# A nanobody against RodA

The target, rod shape-determining protein RodA from Neisseriaceae: MQFQEHSQTGGWEVETDGEGRLKINGRVFESAVCLAGGACRPAAERTPQDLSPASFEALPAEGARPEVVIVGTGAKQQFLHPRLNAALAAHGIGIEYMSTAAACRTLMMLQSEGREVWAWLWPSEKAV

The starting nanobody: EVQLVESGGGLVQAGGSLRLSCVASGITLSNNNMAWYRQPPGNERDWVATIMPGNIHYADSVKGRFTVSRDNAKNTLYLQMNSLEPEDTATYYCWDLDDNIWGQGTLVTVSS

Computed backbone of the complex, before any changes:
Amino acid sequence: MQFQEHSQTGGWEVETDGEGRLKINGRVFESAVCLAGGACRPAAERTPQDLSPASFEALPAEGARPEVVIVGTGAKQQFLHPRLNAALAAHGIGIEYMSTAAACRTLMMLQSEGREVWAWLWPSEKAV
Amino acid sequence: EVQLVESGGGLVQAGGSLRLSCVASGITLSNNNMAWYRQPPGNERDWVATIMPGNIHYADSVKGRFTVSRDNAKNTLYLQMNSLEPEDTATYYCWDLDDNIWGQGTLVTVSS
Repeated sequence: MQFQEHSQTGGWEVETDGEGRLKINGRVFESAVCLAGGACRPAAERTPQDLSPASFEALPAEGARPEVVIVGTGAKQQFLHPRLNAALAAHGIGIEYMSTAAACRTLMMLQSEGREVWAWLWPSEKAV
Repeated sequence: EVQLVESGGGLVQAGGSLRLSCVASGITLSNNNMAWYRQPPGNERDWVATIMPGNIHYADSVKGRFTVSRDNAKNTLYLQMNSLEPEDTATYYCWDLDDNIWGQGTLVTVSS
């Protein structure tokens, strides 16, 4: 018996729907999501501005470290505090902020090329 | 209306260099997430490089030979291609990931 699709070996299939919700591997989410280490979890951070270095301390045990973290900040790109960028750069991790629609495209593109990429995605309607 | 127009393609000998340009109109490229793709004859589009405000990523096949950059004053994205090989023969496209807009492409032919 199969509870998941075997064709998911290449990474996450991610998009926004017409109402700004997240659709991840065919499943709809109305709240923010964290995609890290092959897991899809509810984001602990309520808004993109709540991201901090602590958000990344729950790394999987010695698994692949992300090359870059992609943050979808909702309907529009939001710029976050520069100190977070600096804290991650000290560990060799890039971070990029963009609209959630762009984040979905960017995440899937980088994953398809074998990059280890983590994402925090906020639904698009929440940006207003 | 939003447009991306690539140029700079042409015929070049193996080992040579070309610089491709992608000029945007109707949008401002600064802080946009942009990518270069290529489509070899008879094949699907392959990713080449992505430039984001703080990060640049390259396909392994072009790393060290190709450099992506942008000039915000000219609203232009560049792809500098060095040490070209016949396998680099393709139509090269720029893609605006933020607006989901593709250019028309420019053909690069690398002869041995």

The site on the target joins a helix (A102 to E113), a strand (G94 to M98) and nearby residues, including V68, F79 and R115. The nanobody's CDR2 loop lies along the strand, its CDR3 meets R105, and its framework rests against M109. Numbering is sequential along each chain.

All structures and binding outcomes here come from a prediction model, not from experiment. Each design is compared with the parent sequence, meaning the best so far, and substitutions are always in the nanobody.

## The helix and its surroundings

Which direction does the affinity for the target move with L97I?

Prediction: Nowhere; it stays put. Isoleucine in this CDR3 position keeps the backbone hydrogen bond to target R105 and the contact with M109, though it no longer packs against R105. These similarly sized hydrocarbons seem interchangeable, and L97 stays.

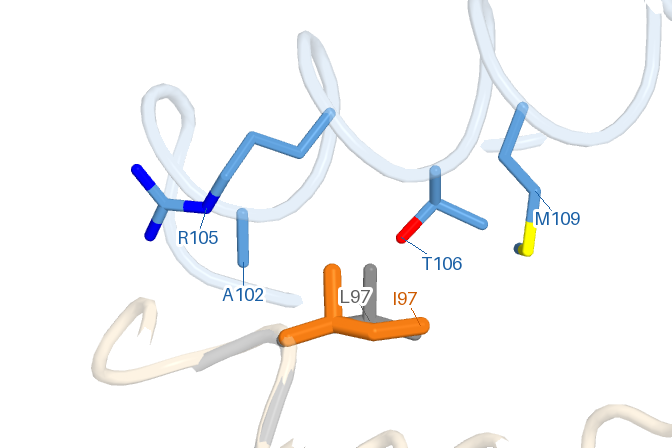
L97I beside target R105 and M109, with the old side chain gray, the new one orange and target residues blue. Dashes in these pictures mark polar contacts in a single prediction; the description keeps to bonds found in a majority of the models.

Is the H57F variant an improvement over the parent sequence for binding the target?

Prediction: Yes, an improvement. Histidine in CDR2 lies against target V68 and L110; phenylalanine keeps both and also reaches E67 and R115. A nonpolar ring probably suits the valine and leucine better than a polar one. H57F is carried forward.

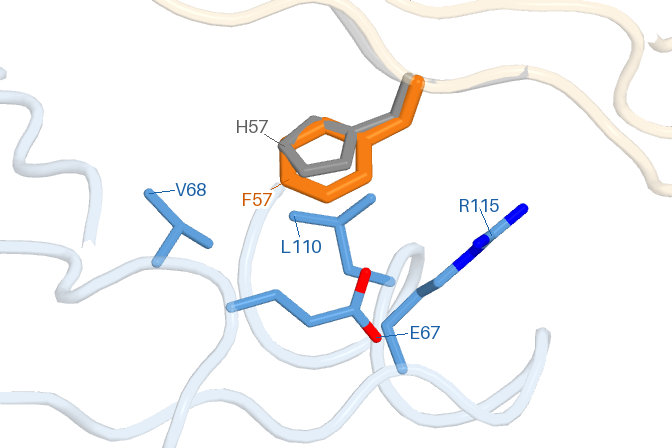
H57F with target E67, V68, L110 and R115.

Would N31T/G54E/F57S/N100F help or hurt the interaction with the target?

Prediction: Hurt, badly. The variant has no reliable bound position. Serine removes the ring that covered target V68 and L110, and glutamate brings negative charge near target E96. Either could matter, as could disturbing the contacts of nanobody N31 with target F79 and N100 with R105.

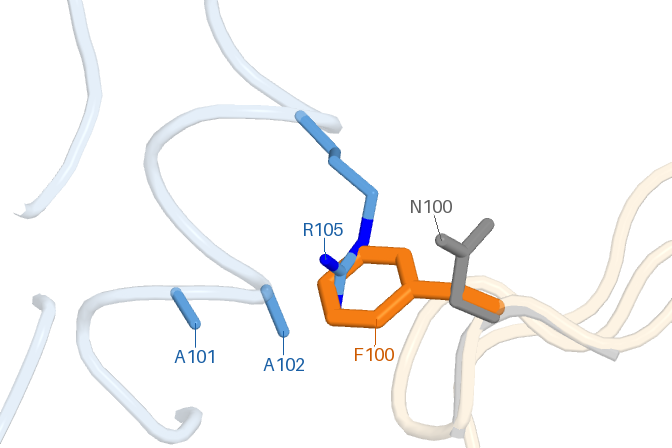
N100F near target A102 and R105, with the variant laid onto the parent's pose.

## CDR2 and the target strand

In which direction does G54Y push binding?

Prediction: Upward. Glycine offers only a backbone hydrogen bond to target E96. Tyrosine keeps it and lays its ring against target F79, E96 and Y97, while nanobody N31, P53 and N55 gain contacts too. Covering this partly aromatic surface plausibly explains the gain, and G54Y joins the parent sequence.

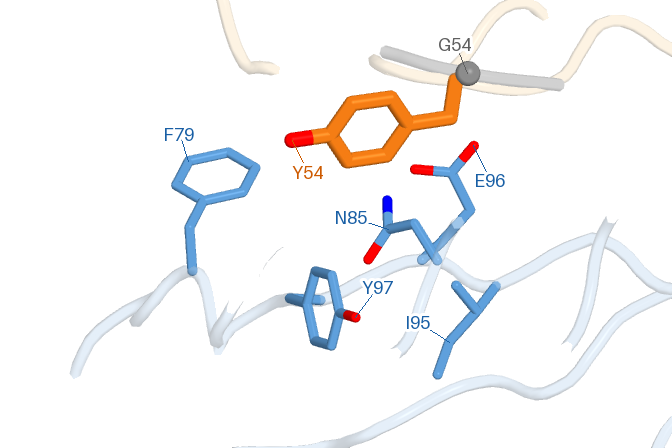
G54Y with target F79, E96 and Y97.

What does N31Y/P53T/D98F/N100D do to complex formation with the target?

Prediction: Complex formation is disfavoured. Position 31 loses its hold on target Q77 and F79, and position 53 trades F79 for a backbone hydrogen bond to E96. The new phenylalanine adds contacts with target Q77 and M98, and position 100 still touches R105. Losing F79 may be costly, but no substitution is isolated.

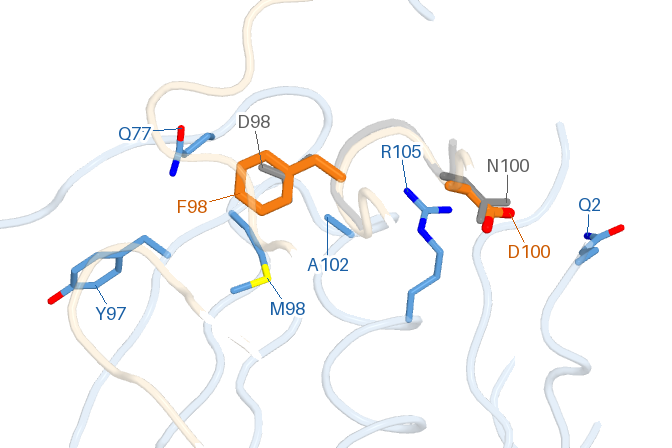
D98F and N100D with target Q77, M98, A102 and R105.

Which direction does the affinity for the target move with N55R?

Prediction: Downward. Asparagine hydrogen-bonds to target E96 and the backbone of I95. Arginine might seem a natural partner for glutamate, but it reaches instead to G94 and the backbone of E67 and G92, keeping only the backbone bond to E96. Those distant contacts apparently cannot replace the close ones.

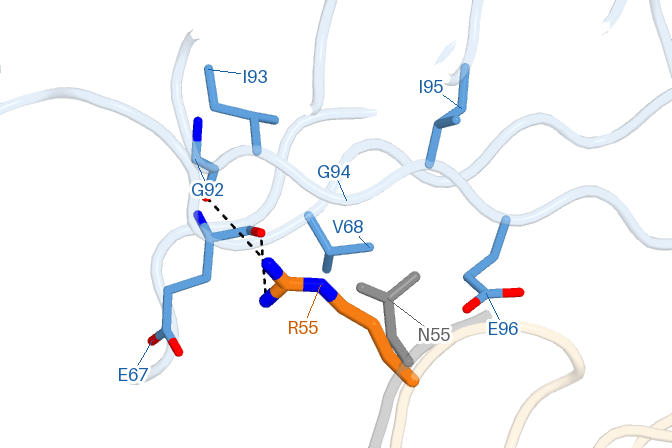
N55R with target E67, G92, G94 and E96.

Is the M52L/P53V/L97I/D99S variant an improvement over the parent sequence?

Prediction: Yes, an improvement. Leucine 52 adds target T106 to its E96 contact. Valine 53 stays against F79 and, having the amide hydrogen that proline lacks, makes a backbone hydrogen bond to E96. Isoleucine 97 trades target T106 for A102 and M109, while position 99 gives up a marginal touch on R105. Since L97I alone was neutral earlier, the CDR2 pair is a plausible but unproven source of the gain. All four are carried forward.

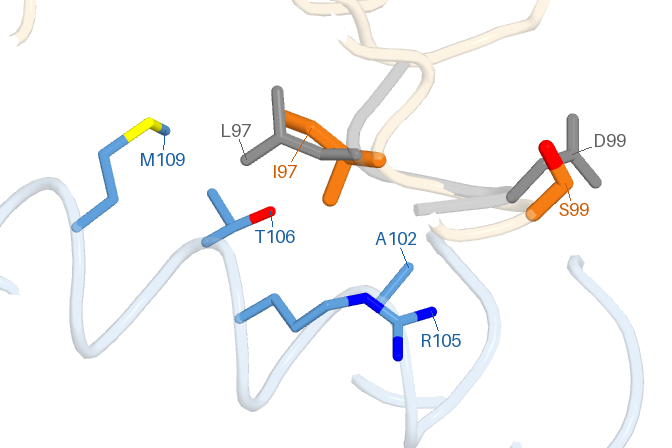
L97I and D99S with target A102, R105, T106 and M109.

## Between the strand and the helix

Would D98W help or hurt the interaction with the target?

Prediction: Hurt, and by a lot. Tryptophan keeps the backbone hydrogen bond to target R105 and adds contacts with target Q77 and S99, so the contacts do not explain the drop. Bulk, or the loss of negative charge near R105, may be responsible.

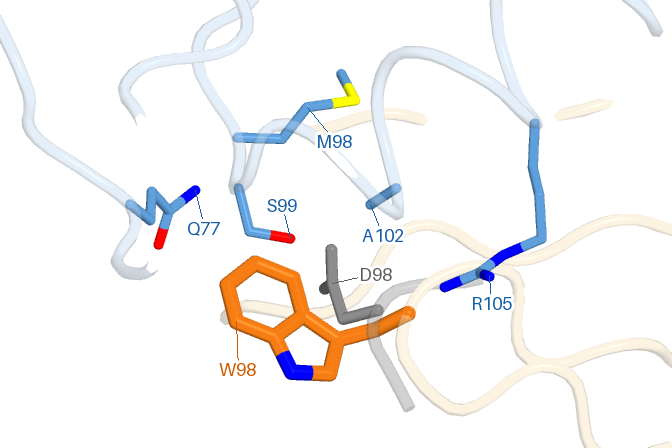
D98W with target Q77, S99 and R105.

In which direction does L52F/F57P/I97W/D98Y push binding?

Prediction: Sharply downward. The model cannot place this variant with confidence. Three large rings replace smaller residues facing target E96, T106, M109 and R105, while proline removes the ring against V68 and L110. Crowding and lost packing are both plausible causes.

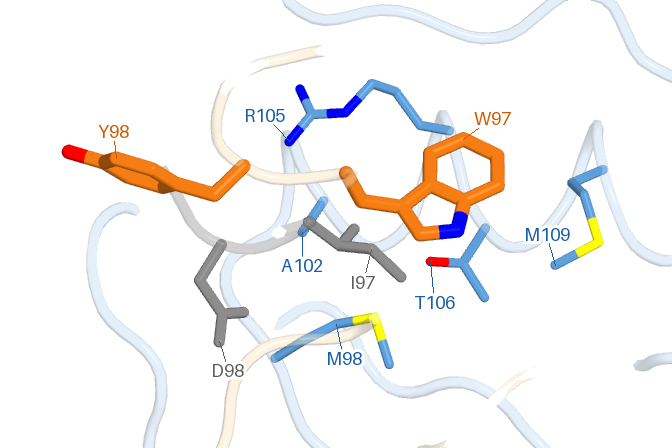
I97W and D98Y with target A102, R105, T106 and M109.

What does N33S do to complex formation with the target?

Prediction: Complex formation is essentially unaffected. Asparagine in CDR1 rests on target M98, whereas the shorter serine only grazes M98 and T106. That contact seems to contribute little. The parent sequence keeps N33.

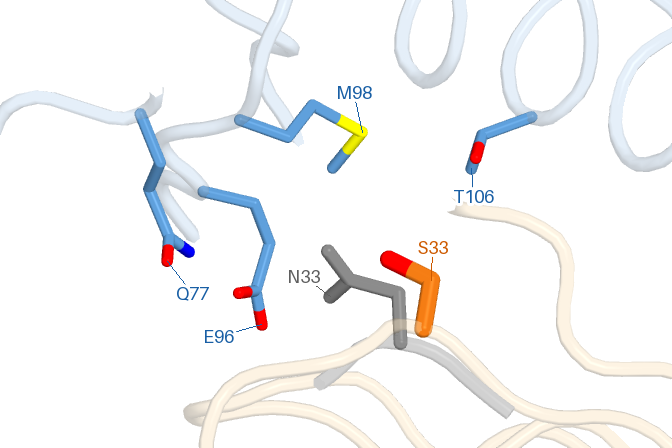
N33S with target M98 and T106.

Which direction does the affinity for the target move with N33H/V53T/N55S/I97L?

Prediction: Nowhere; it stays about level. Histidine keeps target M98 and adds a hydrogen bond to the backbone of target Y97. Threonine loses F79, but both it and serine preserve the hydrogen bonds to E96. Leucine swaps target A102 for packing on R105. Gains and losses may cancel, and the parent sequence stands.

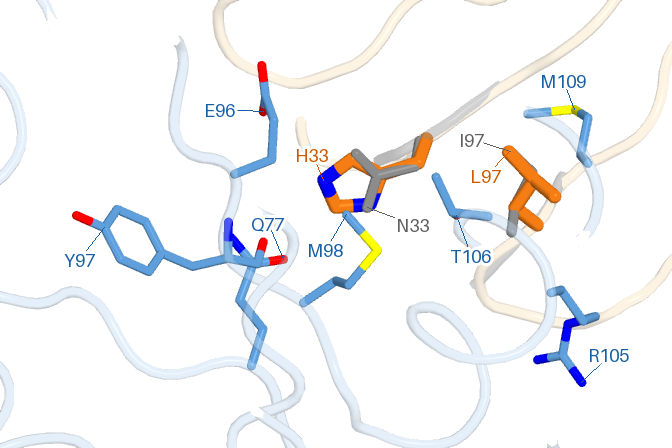
I97L and N33H with target Y97, M98, R105 and M109.

Is the L52Y variant an improvement over the parent sequence?

Prediction: No, it's a long step backward. Tyrosine keeps leucine's contacts with target E96 and T106 and adds M98, but nanobody W47 loses target M109. The space that accepts methionine or leucine may be too tight for a rigid ring with a polar tip.

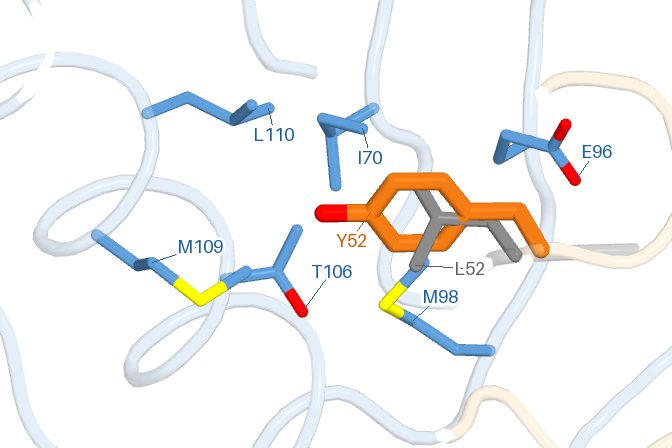
L52Y with target E96, M98, T106 and M109.

Would L52K/Y54L/Y58D/D98R help or hurt the interaction with the target?

Prediction: Hurt, severely. No dependable complex emerges. Lysine puts charge into the space by target T106, leucine removes the ring against target Y97, and arginine brings like charge toward R105. Aspartate also replaces the tyrosine whose backbone bonds to target R115. Their effects cannot be separated.

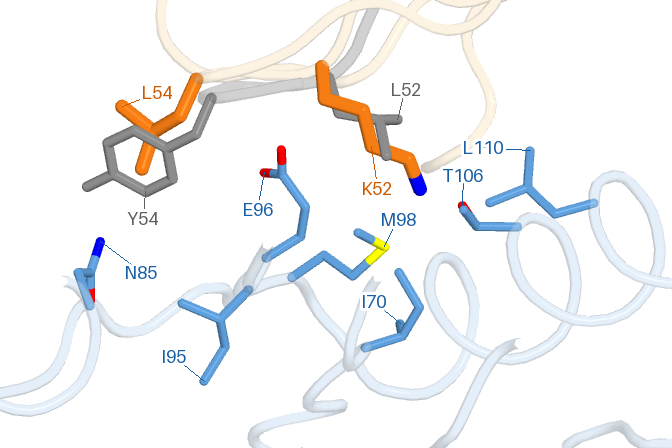
Y54L and L52K near target E96, M98 and T106, with the variant laid onto the parent's pose.

## The contacts at target E96 and R105

In which direction does V53P/Y54G/N55S/I97L push binding?

Prediction: Steeply downward. Proline gives up target F79 and the backbone bond to E96, and glycine loses the packing on target E96 and Y97. Serine still bonds to E96, and leucine to R105. Those two also appeared in a neutral design, so suspicion falls on positions 53 and 54.

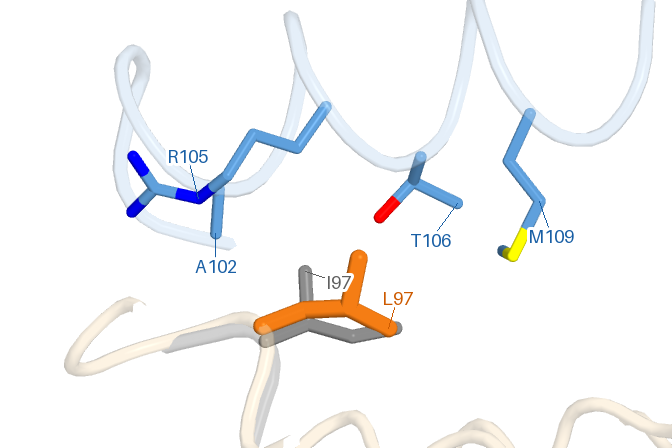
I97L with target R105, T106 and M109.

What does I97Y do to complex formation with the target?

Prediction: Complex formation is disfavoured. Tyrosine keeps isoleucine's contacts and adds packing on target R105 and T106, yet nanobody Y37 loses target M109. The ring may be too large to sit against the helix without disturbing its neighbours.

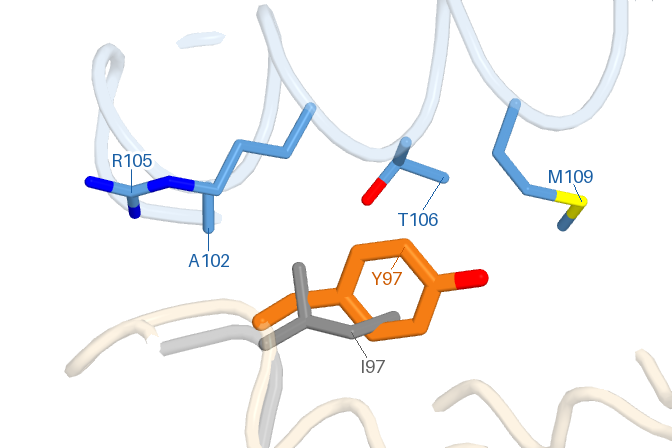
I97Y with target A102, R105, T106 and M109.

Which direction does the affinity for the target move with N55H?

Prediction: Nowhere; it holds steady. Histidine reproduces asparagine's hydrogen bonds and packing with target E96, and also touches G94. Unlike arginine, it appears compact enough to do the same job. N55 stays.

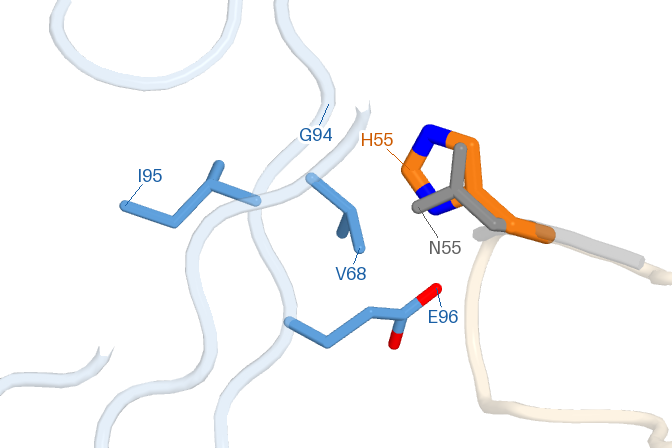
N55H with target G94 and E96.

## What the target wants

The best design carries M52L/P53V/G54Y/H57F/L97I/D99S. It is predicted to bind far better than the starting nanobody, with a confidently modelled interface.

Its sequence: EVQLVESGGGLVQAGGSLRLSCVASGITLSNNNMAWYRQPPGNERDWVATILVYNIFYADSVKGRFTVSRDNAKNTLYLQMNSLEPEDTATYYCWDIDSNIWGQGTLVTVSS

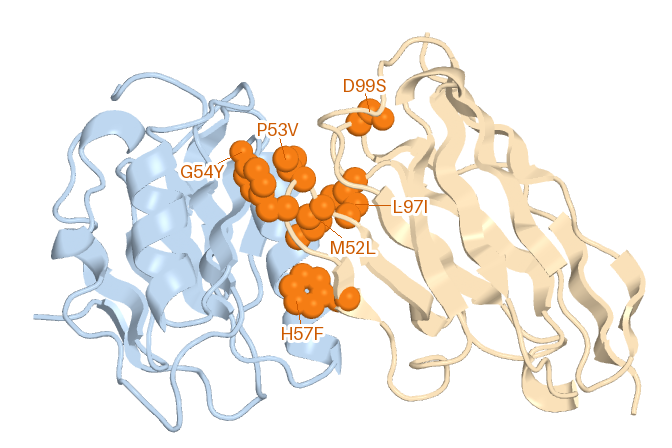
The whole final complex, with the target pale blue, the nanobody pale orange and the side chains that differ from the start as orange spheres.

The predictions favour a CDR2 whose backbone at 53 to 55 hydrogen-bonds to target E96. The clearest single gains come from aromatic rings: tyrosine at nanobody 54 against target E96 and Y97, and phenylalanine at 57 against V68, L110 and R115. Position 55 suits a compact hydrogen-bonding side chain. Leucine at 52 and valine at 53 fit, though their benefit is seen only in combination.

Along the target helix, the models favour leucine or isoleucine at nanobody 97, aspartate retained at 98, and undisturbed framework packing of Y37 and W47 on target M109. Position 33 appears tolerant. The predictions argue against tyrosine at 52 or 97, tryptophan at 98 and arginine at 55: each touches new target residues, yet is expected to weaken binding.